# Mutational analysis of a nanobody against a Campylobacteraceae beta-lactamase

The starting design is a 117-residue nanobody (VHH) modelled against a beta-lactamase from Campylobacteraceae, possibly a single domain of it. All structures and outcomes here are computed, not measured.

Target sequence: MKKITKILVFSIPIFFLGCTAQNQGVKPSATTQSGKQDSQIVQKATTNLAQICDGLSIADCAYKGDKFYNQGDFRSAIYAYDTNCARQDVNSCLKMAKMFEKGEGVSVSKAAALDIYERACYSGNTPSCKDMQRLQK

Starting nanobody: EVQLVESGGGLVQPGGSLRLSCVGSGRILMLYRTGWYRQAPGQEPEFLARISVVDITDYADSVKGRFTISRDLAKSTVYLQMDYLKPEDTAVYYCNAYRLLSSDSAWGQGTQVTVSS

In silico complex, binder last:
């Protein structure tokens, strides 16, 4: 009887994957003009995408994801949203779902999008119920 | 509820390689974050590697460069390739999966890896 499945779970280790919000430097100005240079610097910084939100709060990681998304760097954006979604930030999960629908940063997957919308809908996010129904046709 | 079954464990000499497999059934594995952990007798479980639904990989420092997580969604399988094995890698290896927007997780039964000279 192989039942490691309930390790008593004194830890869902995913929460311990080093997302420790610690020393954050002074937040750089969000209005720096040269958006292209900022995009290049941000792209270089995200070549280590597993660490894209290391030490960031859910809010700061969401802001970073939105910044990448608005710059068209969908790969970096979806990695930030995935990190937040693992921390149960529903809004970041929903942004991922929309990106799965459009194939932004990932291959198109209506199945992944639908699963996220279903989970969000059943947890009380009413707008997600409309997206769920739309994908079920 | 995904169901997970590990395989590929066994006895191997130091410096050898093994590939562990974790086959998921019940639901499409791409909907889950999956990972590998190990537990030696008398120790707490140790995180080894994780692969997200968007293929972000993350590794514990103790195995970085030696272990590689990957997945083949067509086969509903997550792999752990283990190279340059050492006696301290001896443990029971578990895969796990958890669904987005859920705190519930599924674990496999474990597969024994023994590295012995």
């Amino acid at each position: 009887m192989k039942k490691i499945t309930k390790i008593l779970v004194f830890s869902i280790p995913i929460f311990f994957l080093g997302c420790t919000a610690q020393n954050q430097g002074v937040k750089p100005s969000a209005t720096t003009q040269s958006g292209k240079q900022d995009s290049q610097i941000v792209q270089k910084a995200t070549t280590n995408l597993a660490q894209i939100c290391d030490g960031l709060s859910i809010a700061d990681c969401a802001y970073k994801g939105d910044k990448f998304y608005n710059q068209g760097d969908f790969r970096s954006a979806i990695y930030a949203y995935d990190t937040n979604c693992a921390r149960q930030d529903v809004n970041s999960c929903l942004k991922m779902a929309k990106m799965f629908e459009k194939g932004e940063g990932v291959s198109v997957s209506k199945a992944a999008a639908l699963d996220i919308y279903e989970r969000a809908c059943y947890s009380g996010n009413t707008p997600s119920c409309k997206d769920m129904q739309r994908l079920q046709k | 509820e995904v169901q997970l079954v590990e395989s590929g464990g066994g006895l191997v000499q130091p410096g050898g390689s093994l590939r562990l497999s974790c086959v998921g059934s019940g639901r499409i594995l791409m909907l889950y974050r999956t990972g590998w952990y190990r537990q030696a007798p008398g120790q707490e479980p140790e995180f080894l590697a994780r692969i997200s639904v968007v293929d972000i990989t993350d590794y514990a420092d103790s195995v970085k460069g030696r272990f590689t997580i990957s997945r083949d969604l067509a086969k509903s399988t997550v792999y752990l390739q283990m190279d340059y094995l050492k006696p301290e890698d001896t443990a029971v290896y578990y895969c796990n999966a958890y669904r987005l927007l859920s705190s519930d997780s599924a674990w496999g039964q474990g597969t024994q890896v023994t590295v012995s000279s």

Numbering runs sequentially along each chain rather than following an antibody scheme. The nanobody sits on a largely helical surface. In CDR2, Ser52 hydrogen-bonds to target Asp82, and Val54 lies against a patch including target Ile78, Phe100 and Val106. In CDR3, Arg99 forms a salt bridge with target Asp115, while Leu100 and Leu101 make mostly nonpolar contacts. CDR1 and the framework also touch the target.

## 1. I56G

Binder Ile56, in CDR2, rests against target Ala50, Tyr79 and Asp82. With glycine there, the design outperforms the start in silico and becomes the running best.

Gly56 only grazes target Tyr79, and the pose shifts, giving up hydrogen bonds to target Arg119. The contacts do not explain the gain, although a branched side chain beside target Asp82 may have fitted awkwardly.

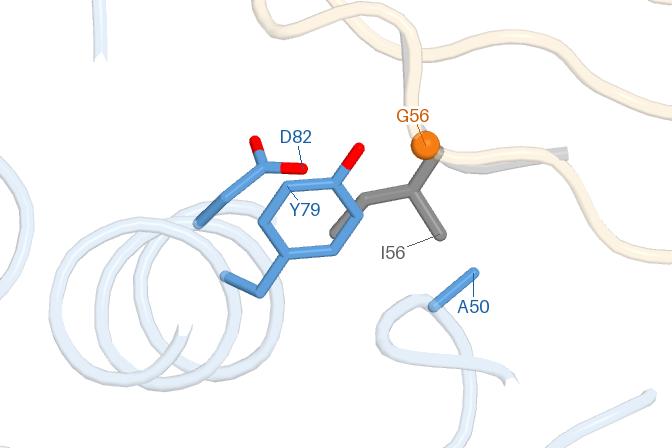
I56G beside target Ala50, Tyr79 and Asp82, with the old side chain gray, the new residue orange and target residues blue. Dashes in these pictures mark polar contacts in a single prediction; only those that persist from model to model count as bonds in the text.

## 2. L31P/R33G/L101F

In CDR1, Leu31 contacts target Ala112 and Asp115, and Arg33 now forms a salt bridge with target Asp82. In CDR3, Leu101 meets target Val90, Cys93, Arg119 and Ala120. The triple mutant ranks far worse and is dropped.

Pro31 and Gly33 make no lasting contact, whereas Phe101 keeps the leucine's partners and adds target Gln88 and Ser123. Lost packing at binder position 31 is a plausible cause, but no mutation is isolated.

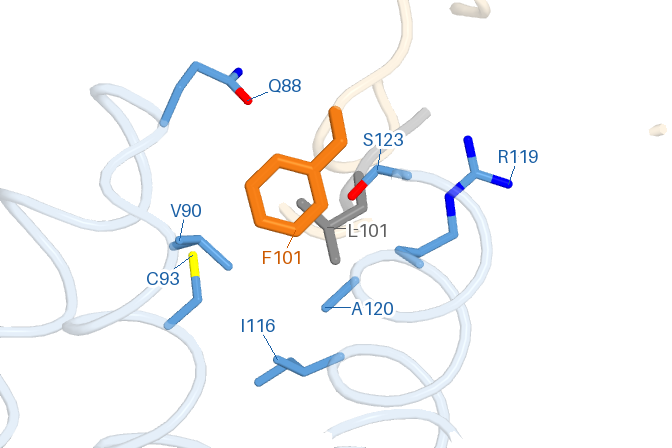
L101F with target residues including Gln88, Val90, Cys93 and Arg119.

## 3. R33S/L100P/S103T

Binder Arg33 pairs with target Asp82 and touches Ala86. In CDR3, Leu100 contacts target Cys85 and Ile116, while Ser103 has no steady partner. This combination ranks better, and all three mutations are carried forward.

Pro100 keeps target Ile116 and gains a backbone hydrogen bond to Arg119, while neither Ser33 nor Thr103 engages the target steadily. In the shifted pose, binder Asp55 makes a backbone hydrogen bond to target Tyr79. Proline may hold CDR3 in a useful shape, though the credit cannot be divided.

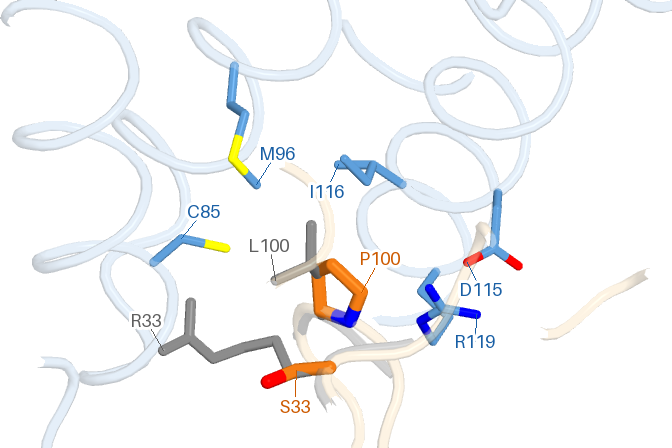
L100P and R33S with target Cys85, Ile116 and Arg119, the old binder overlaid on the new pose.

## 4. S52N/V53Y/P100A

Binder Ser52 hydrogen-bonds to target Asp82, Val53 lies against target Met96 and Phe100, and Pro100 engages target Ile116 and Arg119. Replacing all three underperforms heavily in silico, so the running best stands.

No reliable pose emerges. Larger side chains may crowd CDR2, or alanine may loosen CDR3, but these possibilities cannot be separated.

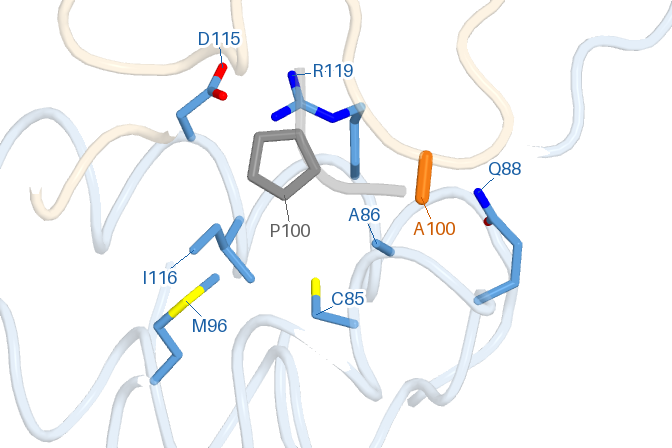
P100A overlaid on the earlier pose, near target Cys85, Ile116 and Arg119.

## 5. S105A

Binder Ser105, in CDR3, has no consistent contact with the target. The alanine variant ranks worse and is not kept.

Ala105 just brushes target Phe10. As the pose shifts, binder Leu31 loses target Ala111, Ala112 and Asp115, which binder Ile28 and Tyr32 take up instead. The cost may therefore arise indirectly, through repositioning of CDR1.

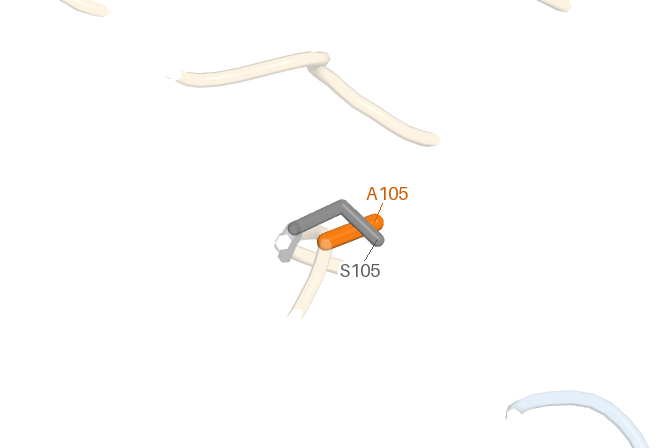
S105A, the old binder overlaid on the new pose, with no target residue close enough to draw.

## 6. L31D

Binder Leu31 covers target Ala111, Ala112 and Asp115. Aspartate here ranks far worse than the running best and is discarded.

The nanobody adopts a different pose, with Asp31 hydrogen-bonding to target Ser109 and touching Ala112. A carboxylate probably suits this patch poorly, since alanines offer nonpolar surface and target Asp115 carries the same charge.

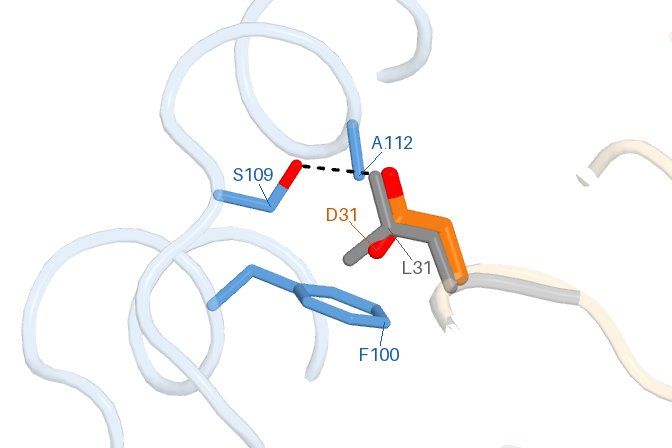
L31D with target Phe100, Ser109 and Ala112, the old binder overlaid on the new pose.

## 7. L31Y

The same leucine, lying on target Ala111, Ala112 and Asp115, becomes tyrosine. The variant underperforms in silico, and leucine stays.

Tyr31 keeps these partners, but the pose shifts and binder Pro100 loses its backbone hydrogen bond to target Arg119. Accommodating the larger ring may displace CDR3.

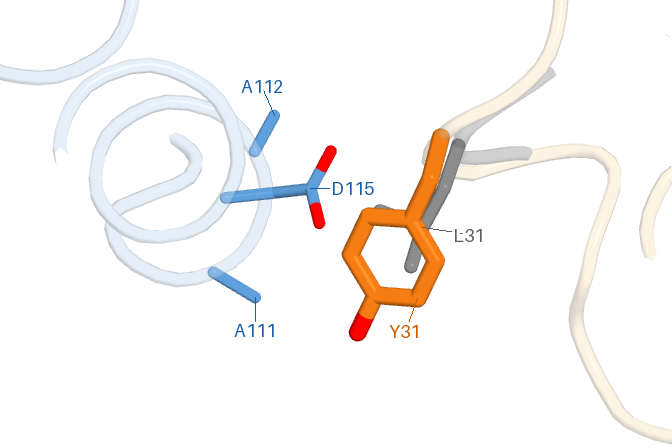
L31Y with target Ala111, Ala112 and Asp115, the old binder overlaid on the new pose.

## 8. L31I/R99F/S105E

This trial alters binder Leu31 on the target's alanine patch, the unengaged Ser105, and Arg99, which pairs with target Asp115 while lying near the like-charged Arg119. The result ranks far worse and is set aside.

Phe99 contacts target Ile116 and Arg119 but cannot form the salt bridge, and binder Arg27 pairs with Asp115 instead. Ile31 loses target Ala111, Glu105 grazes target Ile4, and binder Pro100 loses its former partners. Removing Arg99 may cost more than relieving its repulsion gains, but the other mutations could contribute too.

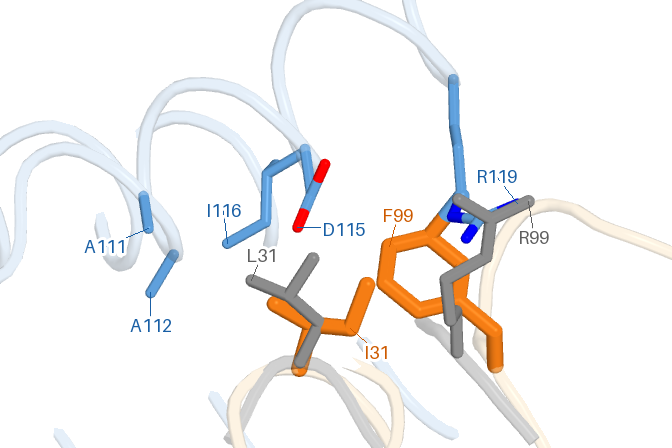
L31I and R99F with target Ala112, Asp115, Ile116 and Arg119, the old binder overlaid on the new pose.

## 9. L101N

Binder Leu101 sits against target Val90, Cys93 and Ala120. Asparagine underperforms in silico by a wide margin and is not adopted.

The variant cannot be placed with confidence. A polar amide is probably a poor substitute on this nonpolar patch, where it would shed water with little compensation.

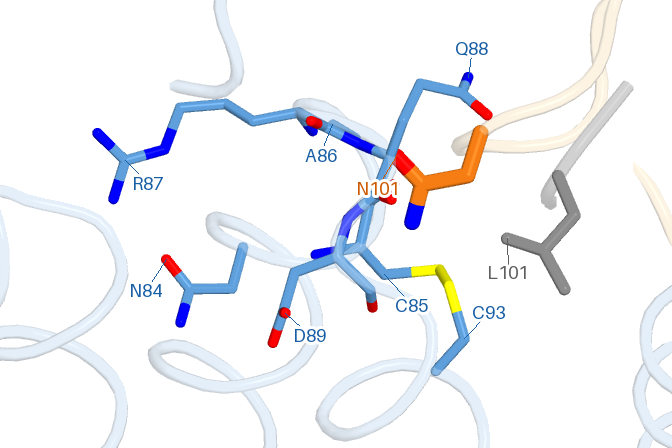
L101N overlaid on the earlier pose, near target Cys85, Gln88 and Cys93.

## 10. G56F

Binder Gly56 makes only glancing contact with target Tyr79. Phenylalanine ranks about the same, so glycine remains.

Phe56 lies against target Ala50 and Tyr79 in a shifted pose, without evident benefit. Bulk is tolerated here, suggesting that the original isoleucine's drawback is shape or placement rather than size.

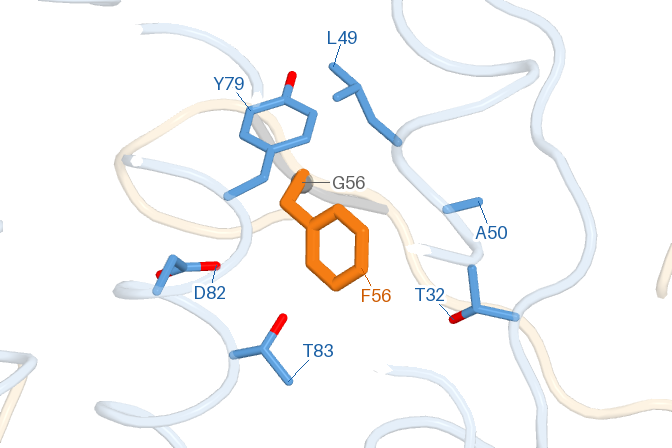
G56F with target Ala50, Tyr79 and Asp82, the old binder overlaid on the new pose.

## 11. Y98M

Binder Tyr98, in CDR3, scarcely reaches target Ala86. Methionine leaves the ranking essentially unchanged and is not carried forward.

Met98 contacts target Ala86 more fully, but in a different pose. The tyrosine ring appears dispensable, though the rearrangement complicates that reading.

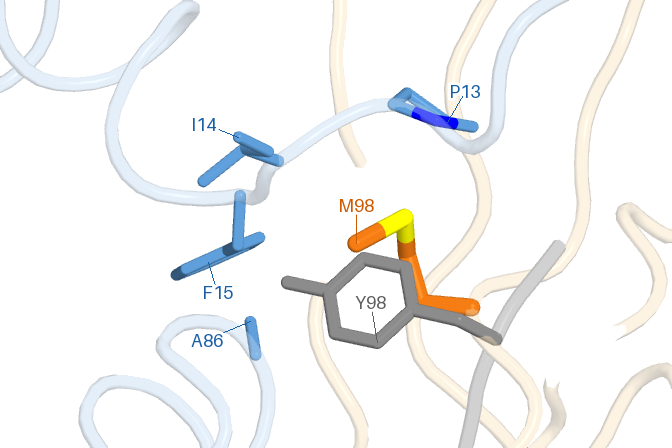
Y98M with target Pro13, Ile14, Phe15 and Ala86, the old binder overlaid on the new pose.

## 12. I28T

Binder Ile28, in CDR1, has no stable partner on the target. The threonine variant ranks better and becomes the running best.

Thr28 also lacks steady contact, so direct interactions do not explain the gain. The pose shifts, and a smaller, more polar residue may influence how the loop settles.

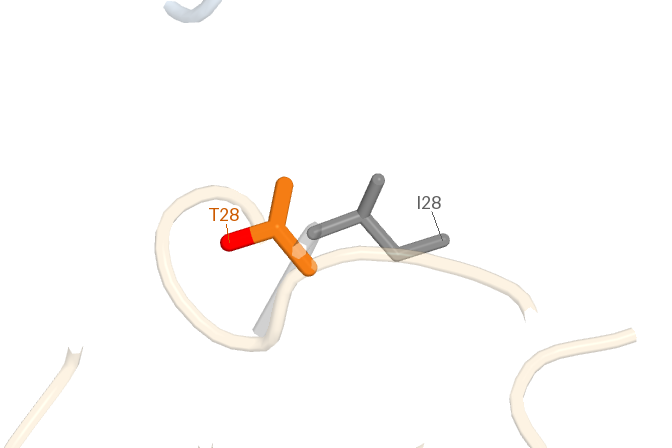
I28T, the old binder overlaid on the new pose, with no target residue near enough to show.

## 13. P100D

Binder Pro100 touches target Ile116 and makes a backbone hydrogen bond to Arg119. With aspartate, the design ranks far worse, and proline is retained.

Asp100 loses both interactions and lies against target Cys85 and Ala86, close to Asp82. Charge repulsion and the loss of proline's rigidity are both plausible causes.

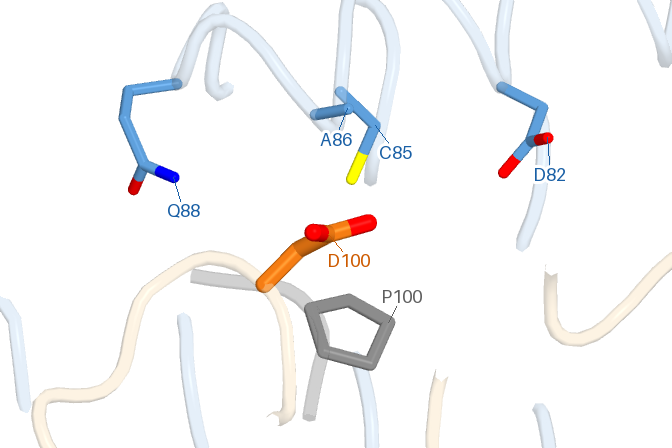
P100D with target Asp82, Cys85, Ala86 and Gln88, the old binder overlaid on the new pose.

## 14. R50K

Binder Arg50, in CDR2, leans on target Pro13. Lysine ranks roughly level with the running best, which keeps arginine.

Lys50 preserves the charge but makes no steady contact, suggesting that touching target Pro13 from here contributes little.

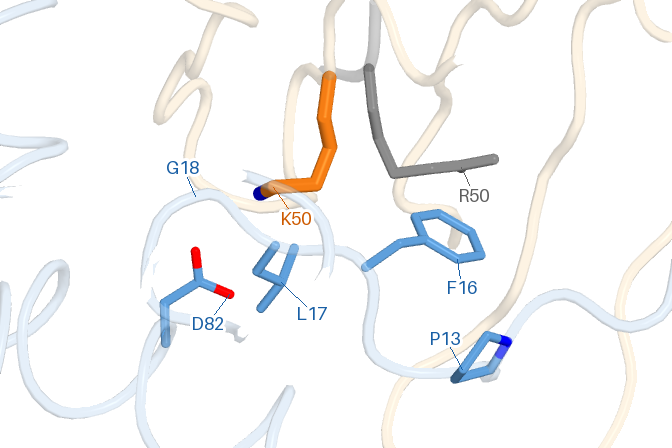
R50K with target residues including Pro13, Phe16 and Leu17.

## 15. V53I

Binder Val53 contacts target Met96 and Phe100. Isoleucine performs comparably in silico, and valine stays.

Ile53 keeps both partners as the pose shifts. This hydrophobic patch appears to accept the extra carbon without rewarding it.

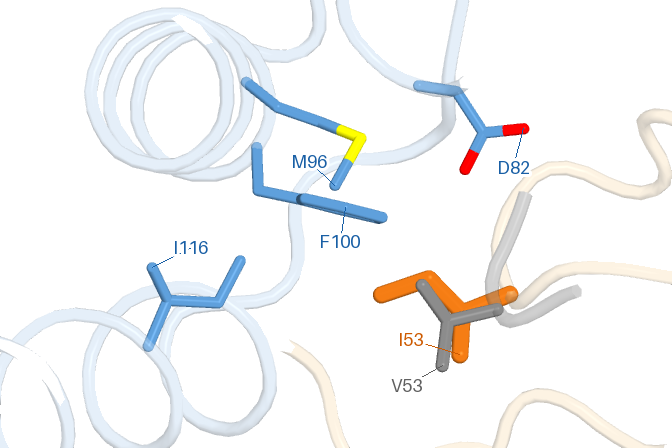
V53I with target Asp82, Met96, Phe100 and Ile116.

## Final design and target preferences

The overall best is the design from trial 12, carrying I28T/R33S/I56G/L100P/S103T. It ranks far better than the start, and its interface is predicted with confidence.

Final nanobody: EVQLVESGGGLVQPGGSLRLSCVGSGRTLMLYSTGWYRQAPGQEPEFLARISVVDGTDYADSVKGRFTISRDLAKSTVYLQMDYLKPEDTAVYYCNAYRPLSTDSAWGQGTQVTVSS

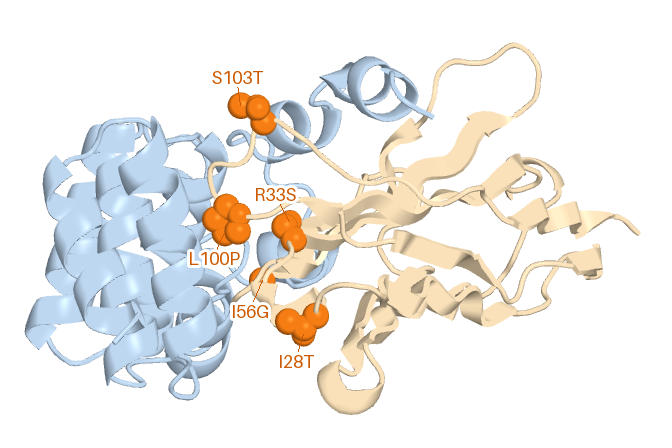
The whole final complex, with the target pale blue, the binder pale orange and side chains that differ from the start as orange spheres.

The predictions favor nonpolar packing supported by a few polar links. On the binder, that means leucine at 31 against target Ala112 and Asp115, a hydrophobic residue such as leucine at 101 against target Val90, Cys93 and Ala120, and proline at 100 beside target Ile116 and Arg119. Valine or isoleucine at binder position 53 suits target Met96 and Phe100.

The modelled interface also retains binder Val54 on its hydrophobic patch, Ser52 bonded to target Asp82, and Arg99 paired with target Asp115, although none is tested alone. Binder Asp55 and Gly56 make backbone hydrogen bonds to target Tyr79, and framework Tyr37 and Phe47 cover target Phe16. Glycine or phenylalanine serves at binder position 56, while Thr28 and Ser105 are favored despite lacking steady contacts.

The predictions argue against aspartate at binder positions 31 or 100, near the target's own aspartates, and against tyrosine at 31 or a polar residue such as asparagine at 101.